# A Nanobody Against a Bacterial LpdD-like Domain

The surface this nanobody covers lies mainly at the C-terminal end of a bacterial LpdD-like chaperone-like domain-containing protein. There, a helix bearing leucines, lysines and an aspartate runs into a short tail.

Target: MKRFPIKISKGRFKIEGLVQEIGQDILVSIWGGTHPHIGAVGIAIPRPSLRNPKKWSATSSNFTFVGHKEDTLVKNISEKLAAQLKRNVVVTAGVHWDGMTSREIKTIRNLAQKISDQILKKILLPHR

Starting nanobody: QVKLQESGGGLVQPGGSLRLSCASSVPISIIDIMGWYRQAPGKQRELVAGISDEDITKYADSVKGRFTISRDDAKNTVFLQMNSLTTEDTAVYYCNAQFEKDGENFSYWGQGTQVTVSS

Every structure and outcome here is computed, and none is measured in the laboratory. Numbering is sequential along each chain, not by an antibody scheme.

Initially, the binder's CDR1 loop rests Ile30 against the target's Asp117, Leu120, Lys121, Leu124 and Leu125, and its Asp32 forms a salt bridge with Lys121. CDR3 follows the target's tail to Arg128. Each variant mutates the incumbent, the best binder so far.

## 1. Position 102

The aspartate 102 to glutamine variant is predicted to perform worse than the incumbent. This CDR3 aspartate only grazes the target's Lys122, and the variant cannot be placed reliably. Losing a negative charge near a lysine may be the cost. Aspartate stays.

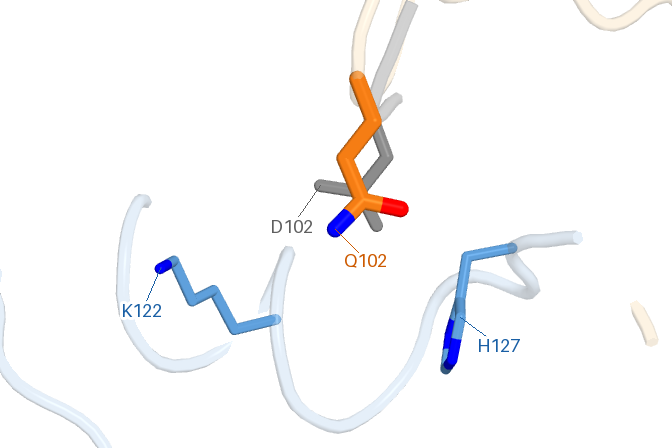
Aspartate 102 to glutamine near the target's Lys122 and His127, with the old side chain gray, the new one orange and target residues blue. Dashes in these pictures mark polar contacts in a single prediction; a bond that most other predictions lack is treated as absent in the text.

## 2. Position 31

The binder bearing isoleucine 31 to lysine is expected to engage the target far less tightly. Ile31, in CDR1, brushes the target's Leu125, while the variant has no dependable binding geometry. A charge probably suits this nonpolar neighborhood poorly, and isoleucine remains.

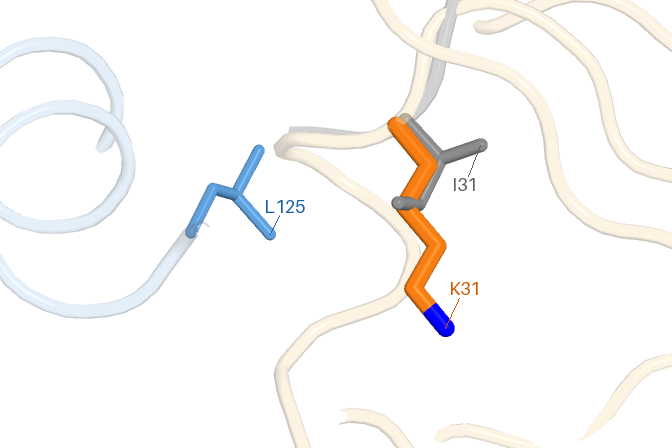
Isoleucine 31 to lysine beside the target's Leu125.

## 3. Position 29

Serine 29 to aspartate is rejected, with much weaker predicted binding. The CDR1 serine hydrogen-bonds to the target's Asp117, and the variant's placement is uncertain. Repulsion between the two carboxylates is a plausible cause.

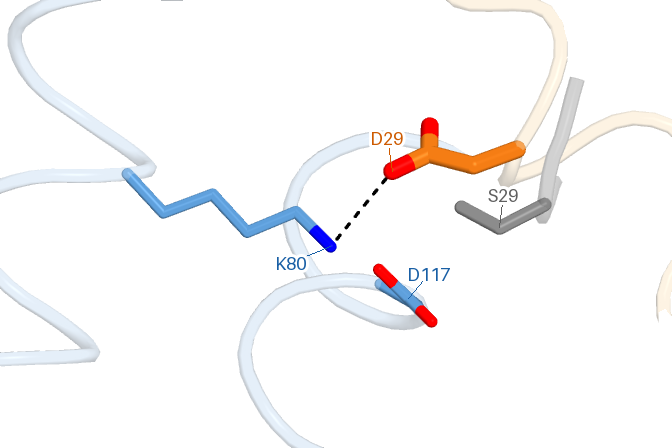
Serine 29 to aspartate with the target's Lys80 and Asp117.

## 4. Positions 26, 99 and 101

The variant combining valine 26 to leucine, phenylalanine 99 to tyrosine and lysine 101 to leucine is predicted to outperform the incumbent, and replaces it.

In CDR1, Leu26 keeps valine's contact with the target's Leu125. In CDR3, Tyr99 still lies against Leu125 and now hydrogen-bonds to the backbone of Pro126, where phenylalanine made only nonpolar contact. Leu101 gives up lysine's hydrogen bonds to the target backbone at Lys122 and Leu125, and nestles against Lys121, Lys122 and His127. Lysine stems are hydrocarbon, so leucine can cover them without adding positive charge.

The binder's Pro27 loses the target's Gln84, and its Glu104 loses a salt bridge to Arg128. No single mutation can be credited with the net gain.

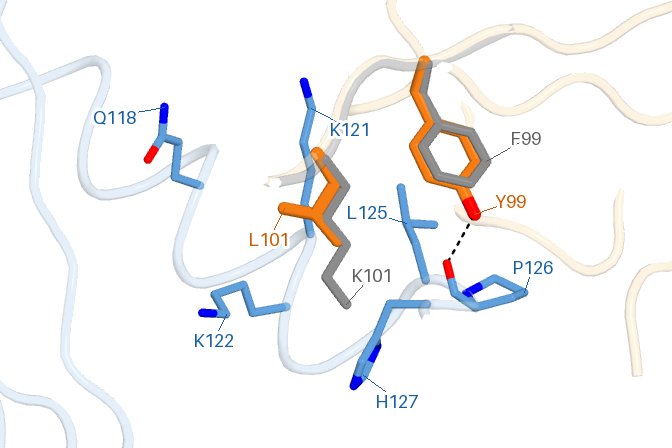
Lysine 101 to leucine and phenylalanine 99 to tyrosine near the target's Lys121, Lys122, Leu125, Pro126 and His127, with the old binder laid onto the new pose.

## 5. Position 30

With isoleucine 30 to glutamate, the binder is modelled to hold the target far less tightly. Ile30 sits among the target's Leu120, Lys121, Leu124 and Leu125, and the variant finds no trustworthy fit. Stripping water from a carboxylate among these leucines probably costs more than the lysine can repay. Isoleucine is retained.

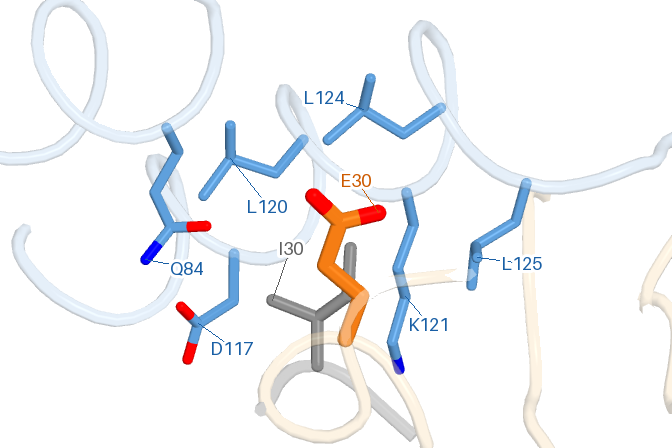
Isoleucine 30 to glutamate among the target's Leu120, Lys121, Leu124 and Leu125, with the variant laid onto the earlier pose.

## 6. Position 102

Aspartate 102 to glutamine, made on the current incumbent, improves predicted binding and is kept. The aspartate's salt bridge to the target's Lys122 disappears. Glutamine instead reaches a target strand, touching Ile6 and hydrogen-bonding to the backbone of Lys7, and bonds to Gln118 through both side chain and backbone. The binder's Glu100 and Leu101 also gain contact with Gln118.

A longer, neutral amide that both donates and accepts hydrogen bonds suits such a network. The same mutation fared worse in variant 1, so its value apparently depends on the changes adopted in variant 4.

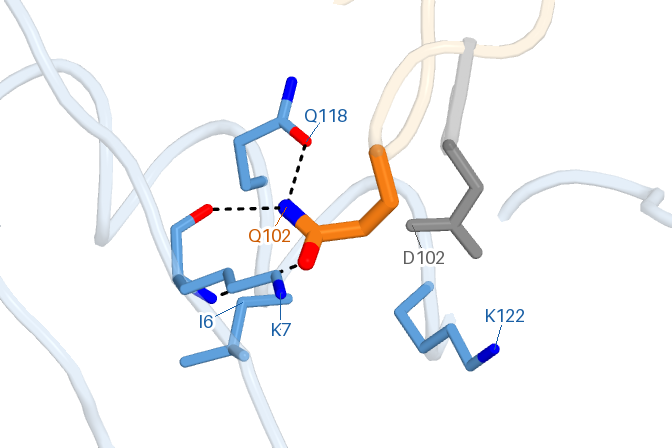
Aspartate 102 to glutamine with the target's Ile6, Lys7, Gln118 and Lys122.

## 7. Position 29

The serine 29 to phenylalanine variant is predicted to perform better and becomes the incumbent. Serine by now makes only glancing contact with the target's Gln84, whereas the ring lies against both Gln84 and Leu124. The binder's Ile30 trades Leu124 for Asp117. The ring probably buries surface that serine is too small to cover, without the charge aspartate brought.

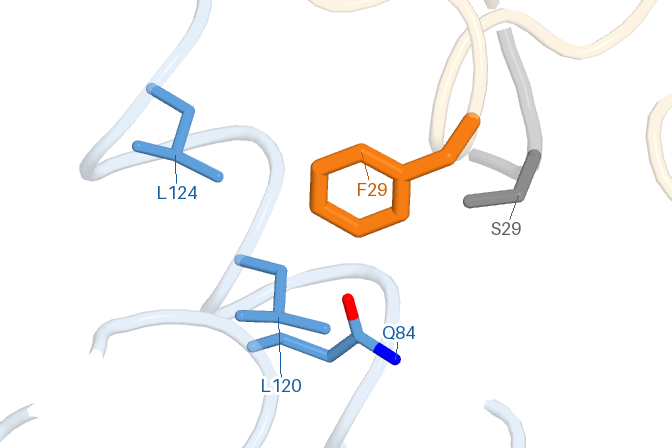
Serine 29 to phenylalanine beside the target's Gln84, Leu120 and Leu124.

## 8. Positions 29, 32 and 108

The binder bearing phenylalanine 29 to tyrosine, aspartate 32 to proline and tyrosine 108 to phenylalanine is expected to engage far less tightly, and is set aside. No reliable complex emerges. The original residues meet the target's Gln84 and Leu124, Lys121, and Pro126, respectively. Proline cannot form the salt bridge to Lys121 and may distort CDR1, but the ring changes could also contribute.

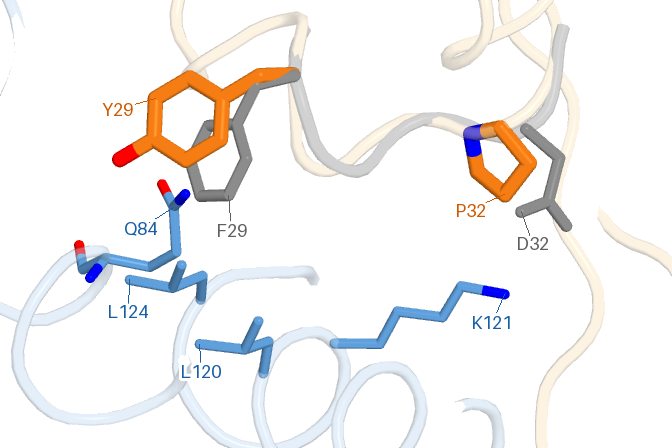
Phenylalanine 29 to tyrosine and aspartate 32 to proline near the target's Gln84, Lys121 and Leu124, with the variant laid onto the earlier pose.

## 9. Position 99

Tyrosine 99 to arginine is dropped, as computed binding falls sharply. Tyrosine covers the target's Leu125 and bonds to the Pro126 backbone, while the variant's position is unresolved. A flexible cation near the target's Lys121 is probably a poor substitute for the ring.

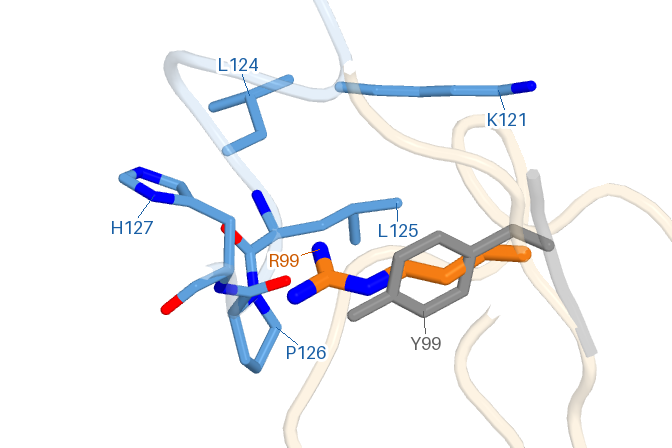
Tyrosine 99 to arginine near the target's Lys121, Leu125 and Pro126, with the variant laid onto the earlier pose.

## 10. Position 99

The tyrosine 99 to tryptophan variant is predicted to perform worse, so tyrosine stays. The larger ring touches the target's Lys121, Leu125 and Pro126 but lacks the backbone hydrogen bond. The binder also loses contact from framework Val2 to Pro126 and from Leu101 to His127, along with Glu100's side-chain bond to Gln118. Extra bulk seems to unsettle the surrounding fit.

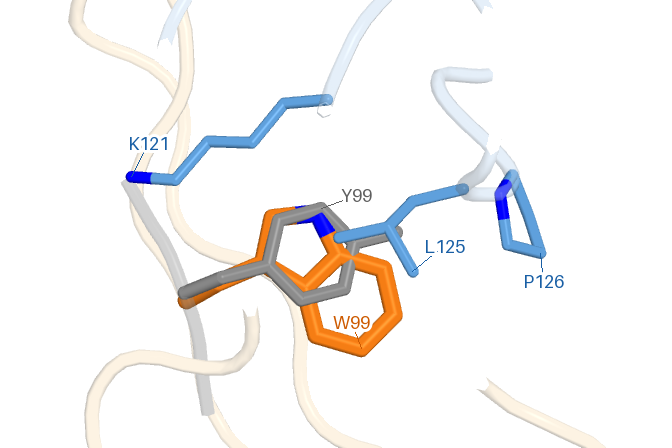
Tyrosine 99 to tryptophan against the target's Lys121, Leu125 and Pro126.

## 11. Positions 29, 100 and 101

With phenylalanine 29 to serine, glutamate 100 to lysine and leucine 101 to lysine, the binder is modelled to engage far less tightly. Ser29 exchanges the ring's contacts for a hydrogen bond to the target's Asp117. Lys100 keeps a backbone bond to Lys121 but loses Gln118. Lys101 bonds to the target backbone at Lys122 and Leu125 and still touches His127, but no longer nestles against the helix. CDR1 contacts also shift, with Pro27 and Ile31 leaving the target's Leu125.

Added positive charge facing a lysine-rich helix is a likely liability, though inseparable here from losing the ring. The incumbent stands.

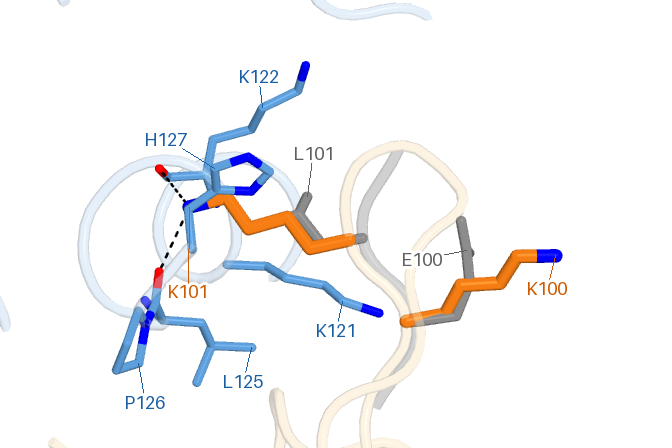
Leucine 101 to lysine and glutamate 100 to lysine near the target's Lys121, Lys122, Leu125 and His127, with the old binder laid onto the new pose.

## 12. Position 106

Phenylalanine 106 to glutamine weakens predicted binding and is discarded. The CDR3 ring rests against the target's His127, whereas glutamine makes no lasting contact. A flat aromatic face is probably the better partner for histidine.

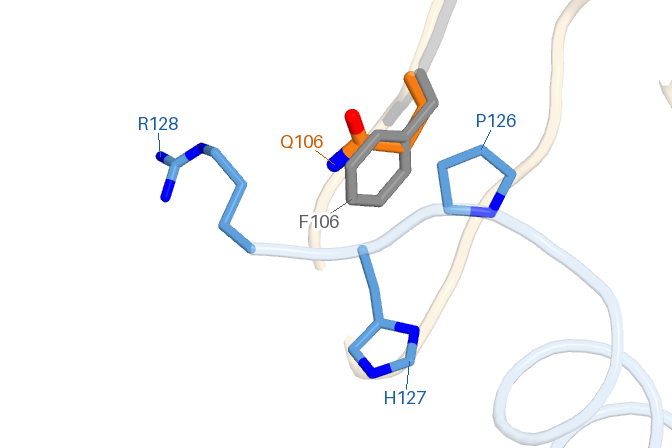
Phenylalanine 106 to glutamine beside the target's Pro126, His127 and Arg128.

## 13. Position 100

The glutamate 100 to leucine variant is predicted to fall short of the incumbent. Leucine preserves the backbone bond to the target's Lys121 but not the bonds to Gln118. The binder's Leu101 also loses Gln118, and its Gln102 leaves the target's Ile6 and Lys7 for Lys122. Glutamate, which stays, appears to hold this polar network in place.

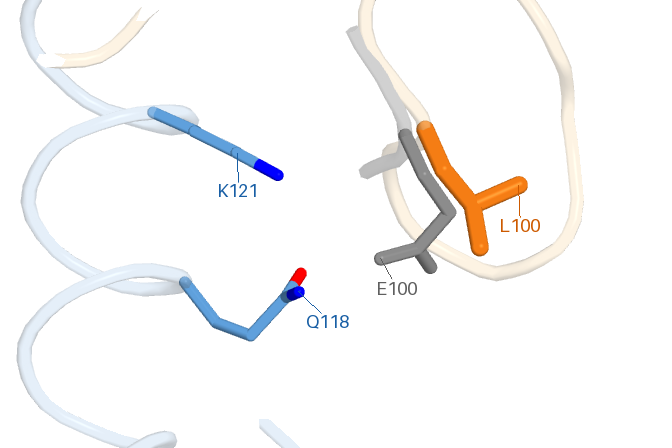
Glutamate 100 to leucine with the target's Gln118 and Lys121.

## 14. Positions 27, 30 and 31

The binder bearing proline 27 to serine, isoleucine 30 to asparagine and isoleucine 31 to glutamate is expected to engage far less tightly, and is not adopted. All three original residues touch the target's Leu125, and the variant cannot be positioned with assurance. The individual effects are unknown, but the result agrees with variants 2 and 5: this face of CDR1 seems to need nonpolar side chains.

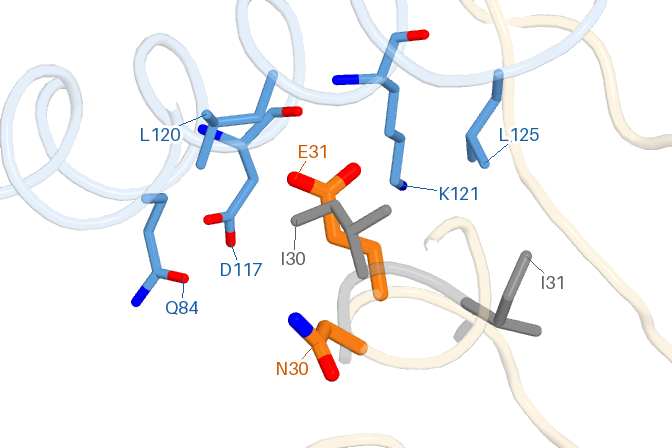
Isoleucine 31 to glutamate and isoleucine 30 to asparagine near the target's Leu120, Lys121 and Leu125, with the variant laid onto the earlier pose.

## 15. Positions 99, 106 and 108

Tyrosine 99 to glycine, phenylalanine 106 to leucine and tyrosine 108 to phenylalanine together give much weaker predicted binding and are rejected. The original rings line the target's Leu125, Pro126 and His127, and the variant has no credible placement. Removing the side chain at 99 is a natural suspect, but no mutation is isolated.

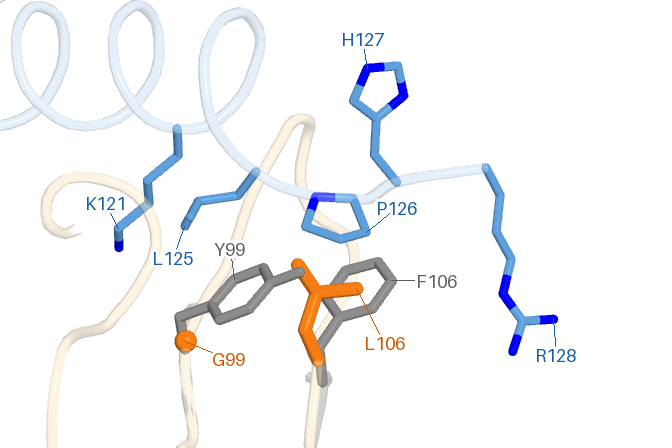
Tyrosine 99 to glycine and phenylalanine 106 to leucine near the target's Leu125, Pro126 and His127, with the variant laid onto the earlier pose.

## What the target wants

Variant 7 is best overall, with a confidently modelled interface and far better predicted binding than the start. It carries valine 26 to leucine, serine 29 to phenylalanine, phenylalanine 99 to tyrosine, lysine 101 to leucine and aspartate 102 to glutamine.

Final nanobody: QVKLQESGGGLVQPGGSLRLSCASSLPIFIIDIMGWYRQAPGKQRELVAGISDEDITKYADSVKGRFTISRDDAKNTVFLQMNSLTTEDTAVYYCNAQYELQGENFSYWGQGTQVTVSS

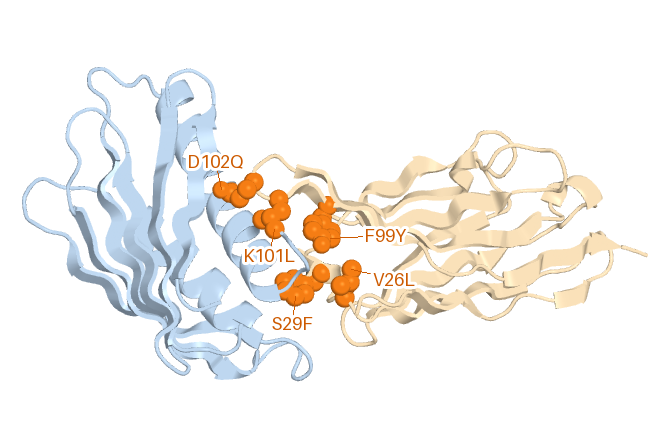
The final complex, with the target pale blue, the binder pale orange and side chains that differ from the start as orange spheres.

The predictions favor a nonpolar CDR1 over the target's Leu120, Leu124 and Leu125, with phenylalanine at 29 and isoleucines at 30 and 31. Along the tail, they favor aromatic binder residues: tyrosine at 99 for Leu125 and the Pro126 backbone, and phenylalanine at 106 for His127. Around the target's Gln118, they favor glutamate at 100 and, given the changes of variant 4, glutamine at 102. The binder's Leu26, Pro27, Asp32, Leu101 and Tyr108 also carry the interface, though none is varied alone.

They disfavor charged replacements at binder positions 29 to 31, arginine or tryptophan at 99, leucine at 100, glutamine at 106 and, less certainly, added lysines facing the target's Lys121 and Lys122.